The target was a bacterial antitoxin.

Target sequence: MMDIAEATISKPLHRILSELTGAERFDIALHLATKDLVRLRLKEAEENLKMFAGRYGMSFDQFQRAWESGQIANRHSYEVERDFWEWEAAHTDRVKLNEMLDRLP

Starting minibinder sequence: MEEEEIKEFVRRIKAAETEEELAEATVEFAEAAKEHGLSLMEGYVLLKKVGFDENPRKLELAREILRRLHEEAREAAAQ

Modelled complex:
Amino acid sequence: MMDIAEATISKPLHRILSELTGAERFDIALHLATKDLVRLRLKEAEENLKMFAGRYGMSFDQFQRAWESGQIANRHSYEVERDFWEWEAAHTDRVKLNEMLDRLP
Amino acid sequence: MEEEEIKEFVRRIKAAETEEELAEATVEFAEAAKEHGLSLMEGYVLLKKVGFDENPRKLELAREILRRLHEEAREAAAQ
Repeated sequence: MMDIAEATISKPLHRILSELTGAERFDIALHLATKDLVRLRLKEAEENLKMFAGRYGMSFDQFQRAWESGQIANRHSYEVERDFWEWEAAHTDRVKLNEMLDRLP
Repeated sequence: MEEEEIKEFVRRIKAAETEEELAEATVEFAEAAKEHGLSLMEGYVLLKKVGFDENPRKLELAREILRRLHEEAREAAAQ
């Protein structure tokens, strides 16, 4: 029922998904596209983690401890605090995205 | 900020039944942190340290409100 309805209502979407994934069945194409989206987001999170670790010369765990103990230069600046917000988000995203990927065999 | 004051805000955030109540409590926390000379990130770090409970989702929502306030303050300063 849902597969039939999705194919009928989503004909342009089904075609795009089929072309992108190489799968003609909608359920397979959707699964593959979802997996690729998760991988893309994971790559973005990993790139951010690498960028911040390079910028500060330490891991996120080390950065958090150093920031809290006052060892990060300009720690109260908007830029450093923005980096903290974004770095924590990337750190959390990586964990969540890996868990999602494990659920998409 | 004293730990007891932070715990009171945690209780208010946990007790919020609507997004509007949650936002109000979180904004008031942000104002209290500012009055103590803390940045919004410093406030969030303190909130996280004493805000653990059975409902960590409320902490996540409060975090997002604080993050948006931080970005809004930056945008206002840039005008």

All structures and binding effects here were predicted rather than measured, and may be mistaken.

## Variant 1: Lys48→Tyr

The first substitution, Lys48→Tyr, scored below the starting design, which remained the template, the best design so far and the base for the next variant. Lys48, on the binder's third helix, had formed a salt bridge with target Glu88. With tyrosine, the binder could not be placed reliably, perhaps because a neutral ring cannot replace that charge pairing.

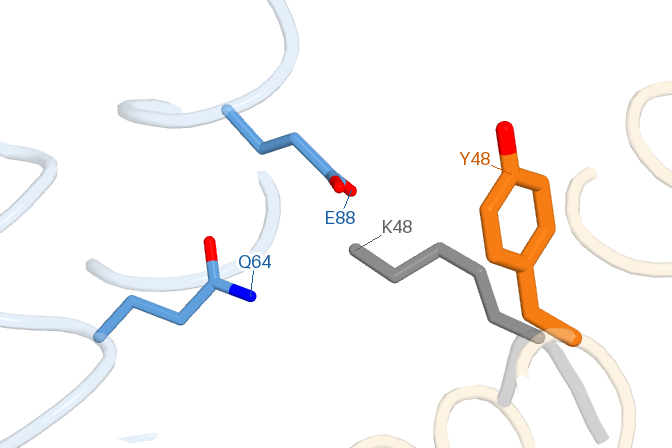
Lys48→Tyr is laid onto the template's pose near target Gln64 and Glu88, with the old side chain gray, the new one orange and target residues blue. In every panel, a dashed line is a polar contact in that particular model; the text follows the consensus of the predictions, so the two can differ.

## Variant 2: Lys49→Asn

Next door, Lys49→Asn also scored below the template. The lysine had paired with target Glu68, and the variant's binding mode was uncertain. Asparagine is shorter and uncharged, so it probably lacked both the reach and the attraction needed there.

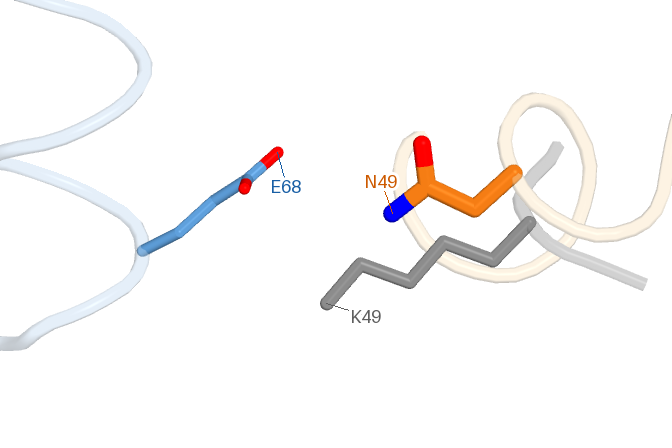
Binder Lys49→Asn is shown with target Glu68.

## Variant 3: Arg63→Leu

On the binder's fourth helix, Arg63→Leu scored below the template. Arginine had rested against target Trp85, hydrogen-bonded to its backbone and formed a salt bridge with target Glu88. No dependable complex emerged with leucine, which could offer nonpolar surface but neither polar interaction.

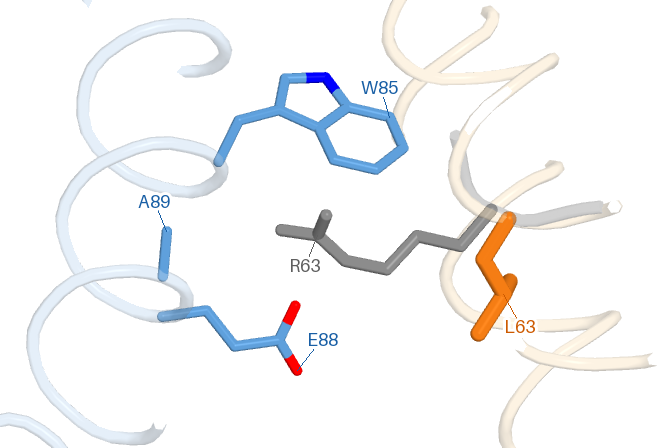
Arg63→Leu is overlaid on the template's pose beside target Trp85, Glu88 and Ala89.

## Variant 4: Glu42→Gln

The variant carrying Glu42→Gln, in the third helix, scored below the template. Glutamate had lain against target Trp67 and His76 while pairing with target Arg75. Glutamine has nearly the same shape, yet left the docking unresolved, suggesting that the negative charge mattered.

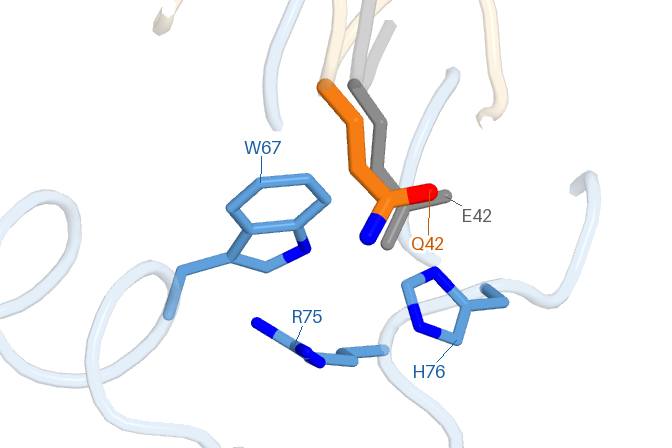
Glu42→Gln appears with target Trp67, Arg75 and His76.

## Variant 5: Arg74→Ser

Arg74→Ser scored about level with the template and was not kept. Both side chains touched target Tyr78 from the fourth helix, so arginine's length and charge appeared dispensable here.

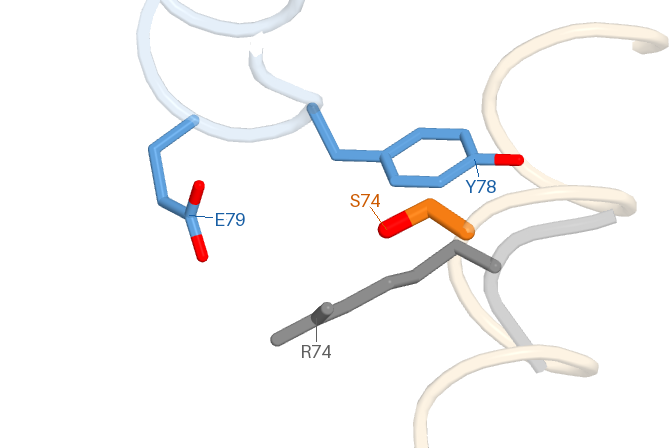
Arg74→Ser is drawn near target Tyr78 and Glu79.

## Variant 6: Tyr44→Arg

Back on the third helix, Tyr44→Arg scored below the template. Tyrosine had packed against target Trp85, whereas the arginine variant had no trustworthy placement. A flexible, charged chain was probably a poorer partner for the broad tryptophan ring.

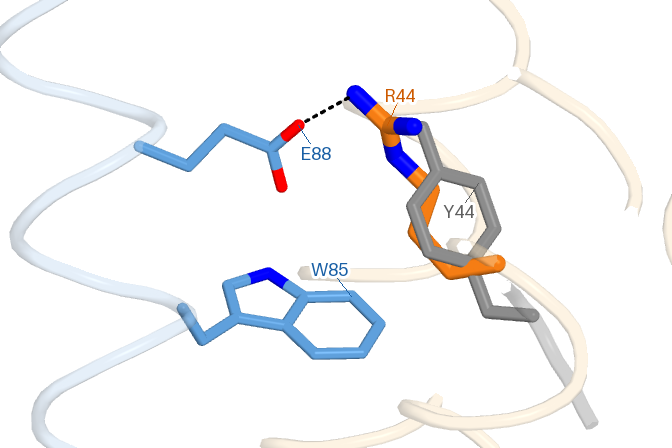
Tyr44→Arg is shown beside target Trp85 and Glu88.

## Variant 7: His70→Phe

His70→Phe scored above the starting design and became the template. From the fourth helix, histidine had contacted target Tyr78, Arg82 and Trp85. Phenylalanine kept those neighbors and also reached target Glu81. Its slightly larger, nonpolar ring likely fitted better among the aromatic rings and the carbon stretches of the charged side chains.

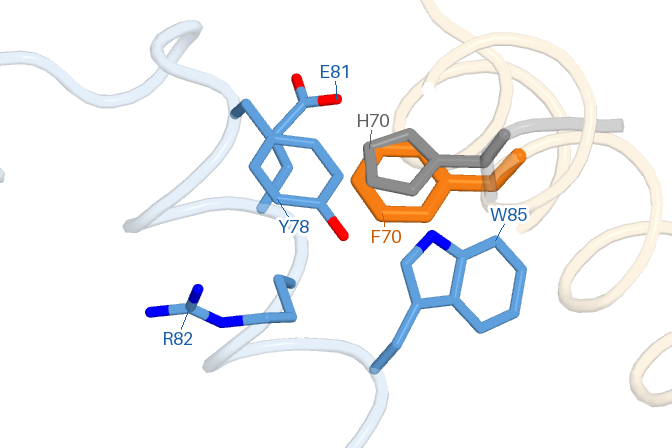
His70→Phe appears among target Tyr78, Glu81, Arg82 and Trp85.

## Variant 8: Leu59→Lys

With Leu59→Lys, the design scored about the same as the new template, which stayed in place. Neither residue at this fourth-helix position made lasting contact with the target. Elsewhere, binder Glu42 gained a hydrogen bond to target His76 and binder Val45 met target Trp67, without evident benefit.

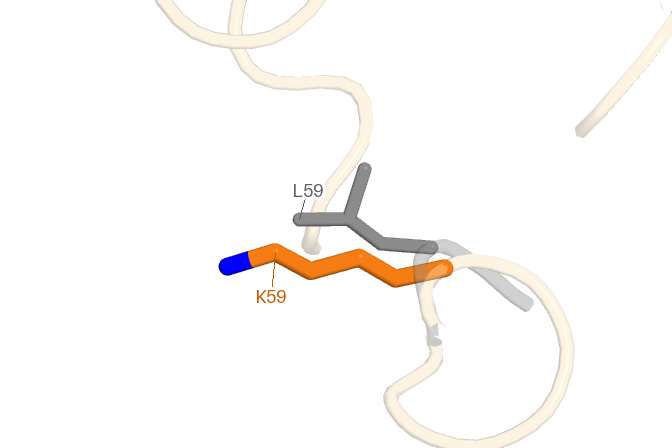
Leu59→Lys is shown with no target residue near enough to draw.

## Variant 9: Leu66→Tyr

Farther along that helix, Leu66→Tyr scored below the template. Both residues leaned on target Trp85, and binder Glu42 picked up a hydrogen bond to target His76. These contacts did not explain the decline.

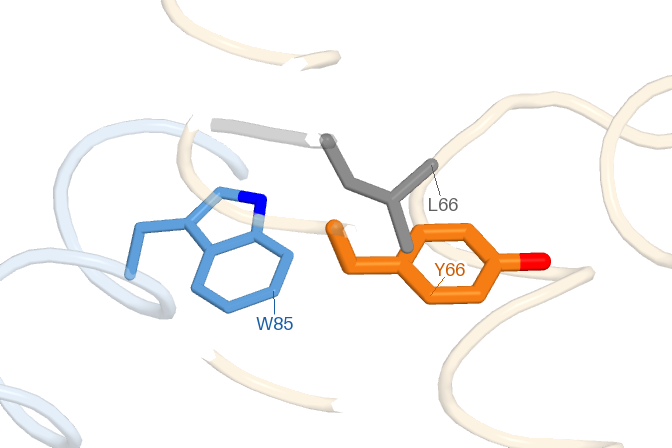
Leu66→Tyr is drawn with target Trp85.

## Variant 10: Tyr44→Phe

The substitution Tyr44→Phe scored below the template. By this stage, binder Tyr44 lay against target Trp85 and Glu88 and hydrogen-bonded to the glutamate. Phenylalanine preserved the packing but lacked the hydroxyl for that bond, the likely source of the loss.

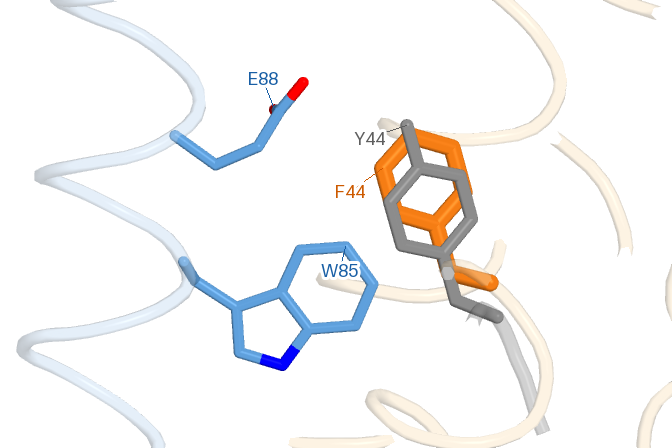
Tyr44→Phe appears beside target Trp85 and Glu88.

## Variant 11: Met41→Phe

Met41→Phe scored far below the template. Methionine, on the third helix, had nestled among target Trp67, Glu81, Phe84 and Trp85. With phenylalanine, no convincing bound arrangement was found. Despite the aromatic surroundings, a rigid ring may have been too bulky for the space.

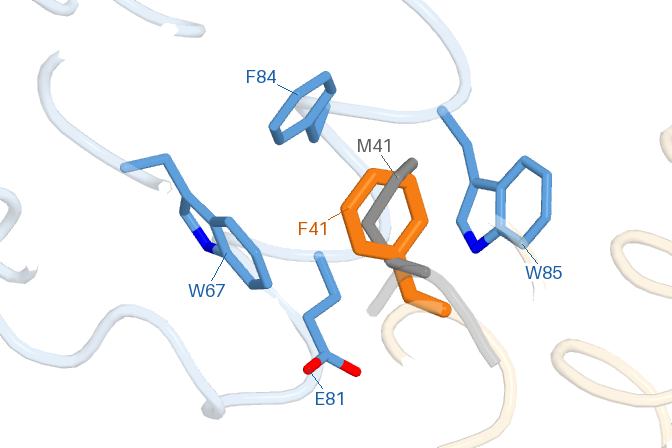
Met41→Phe is shown among target Trp67, Glu81, Phe84 and Trp85.

## Variant 12: Arg74→His

Arg74→His scored above the template and was carried forward alongside Phe70. Histidine maintained the contact with target Tyr78, and binder Glu71 now settled against that tyrosine too. Since serine had made little difference, the gain plausibly came from adding a compact ring rather than simply removing arginine.

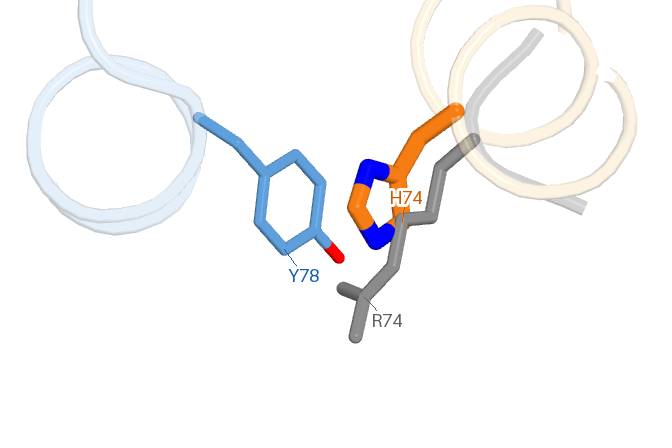
Arg74→His is drawn next to target Tyr78.

## Variant 13: Met41→Leu

The Met41→Leu variant scored above the template and replaced it. Leucine touched the same target residues as methionine: Trp67, Glu81, Phe84 and Trp85. Binder Arg63 meanwhile recovered the starting design's hydrogen bond to the backbone of target Trp85 and lost contact with target Ala89. Less flexible than methionine and smaller than phenylalanine, leucine may have filled the site without crowding it.

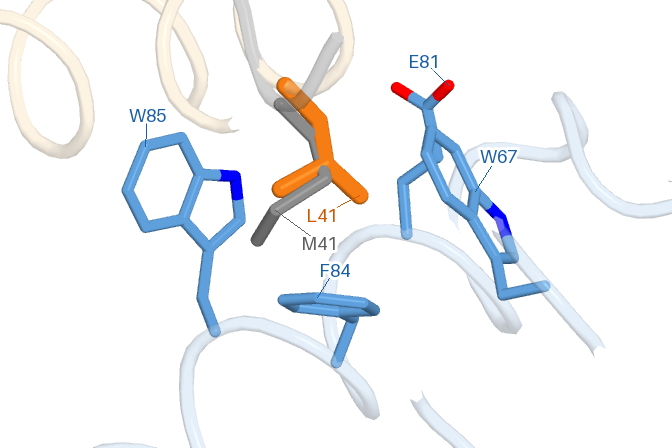
Met41→Leu appears with target Trp67, Glu81, Phe84 and Trp85.

## Variant 14: Tyr44→Phe

Repeated with Leu41 and His74 present, Tyr44→Phe again scored below the template. The ring still met target Trp85 and Glu88, but the hydrogen bond to Glu88 disappeared, as did the one from binder Arg63 to the Trp85 backbone. This strengthened the case that the hydroxyl mattered.

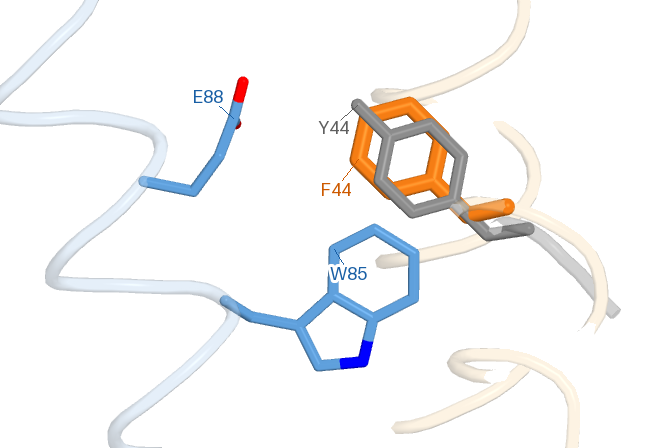
Tyr44→Phe is shown with target Trp85 and Glu88.

## Variant 15: Phe70→Ile

With Phe70→Ile, the design scored far below the template. Isoleucine retained contact with target Trp85 but lost target Tyr78, Glu81 and Arg82. Nonpolar character alone seemed insufficient, since the branched chain covered less of this patch than either phenylalanine or histidine had.

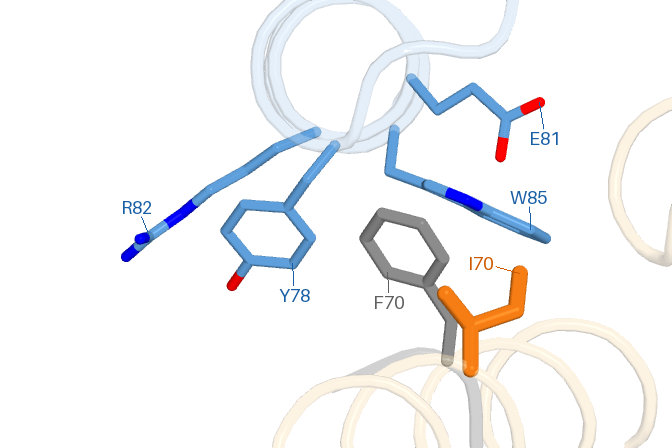
Phe70→Ile is drawn with target Tyr78, Glu81, Arg82 and Trp85.

## Variant 16: Val45→Asn

In the third helix, Val45→Asn scored below the template. Valine had sat against target Glu68 and Phe84, while asparagine only grazed these and target Trp67. The salt bridge from binder Lys49 to target Glu68 also vanished, suggesting that the polar amide packed poorly and unsettled its neighbor.

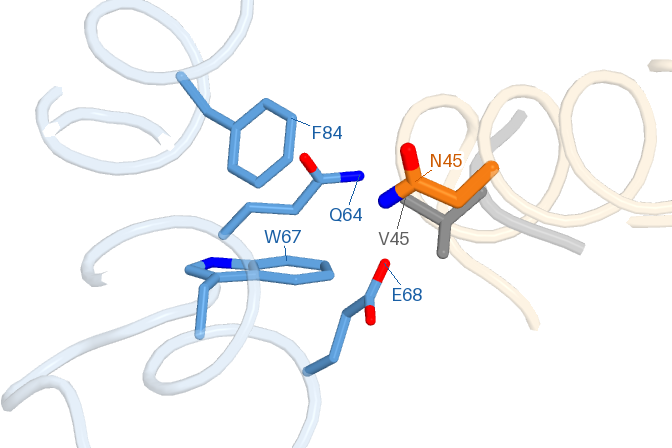
Val45→Asn appears near target Gln64, Trp67, Glu68 and Phe84.

## What the predictions favored

The best design was variant 13, which combined His70→Phe, Arg74→His and Met41→Leu. It scored far above the start, and its interface was predicted with confidence.

Final sequence: MEEEEIKEFVRRIKAAETEEELAEATVEFAEAAKEHGLSLLEGYVLLKKVGFDENPRKLELAREILRRLFEEAHEAAAQ

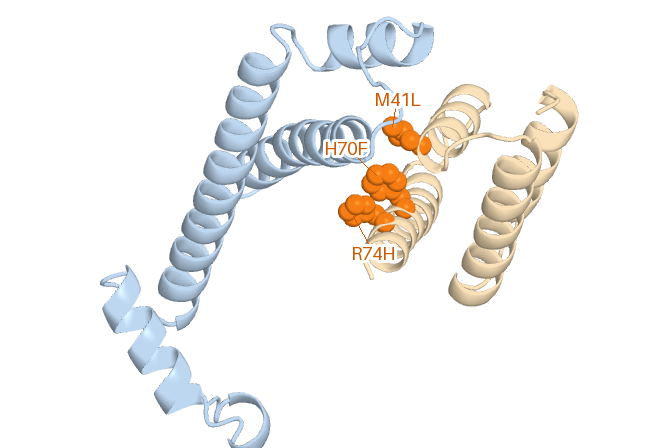
The final complex shows the target in pale blue and the binder in pale orange, with the substituted side chains Leu41, Phe70 and His74 as orange spheres.

The predictions favored a binder whose third and fourth helices fitted closely against the target's aromatic residues, especially Trp85. On the binder, that meant a medium-sized aliphatic residue at 41, tyrosine with its hydroxyl at 44, a small nonpolar valine at 45 and leucine at 66. Rings did best at 70 and 74, where phenylalanine spanned target Tyr78 to Trp85 and histidine met Tyr78.

Around that core, they favored complementary charges: binder Glu42 with target Arg75, binder Lys49 with target Glu68, and binder Lys48 and Arg63 with target Glu88. The final model also linked binder Ser39, Glu60, Arg67 and Glu71 to target Glu81, Lys96, Trp85 and Tyr78, respectively, though those binder positions were never varied.

The changes to avoid, by these predictions, were neutralizing the tested salt bridges, placing bulky rings at 41 or 66, giving up the tyrosine at 44, putting a polar amide at 45, and trading the ring at 70 for a branched chain.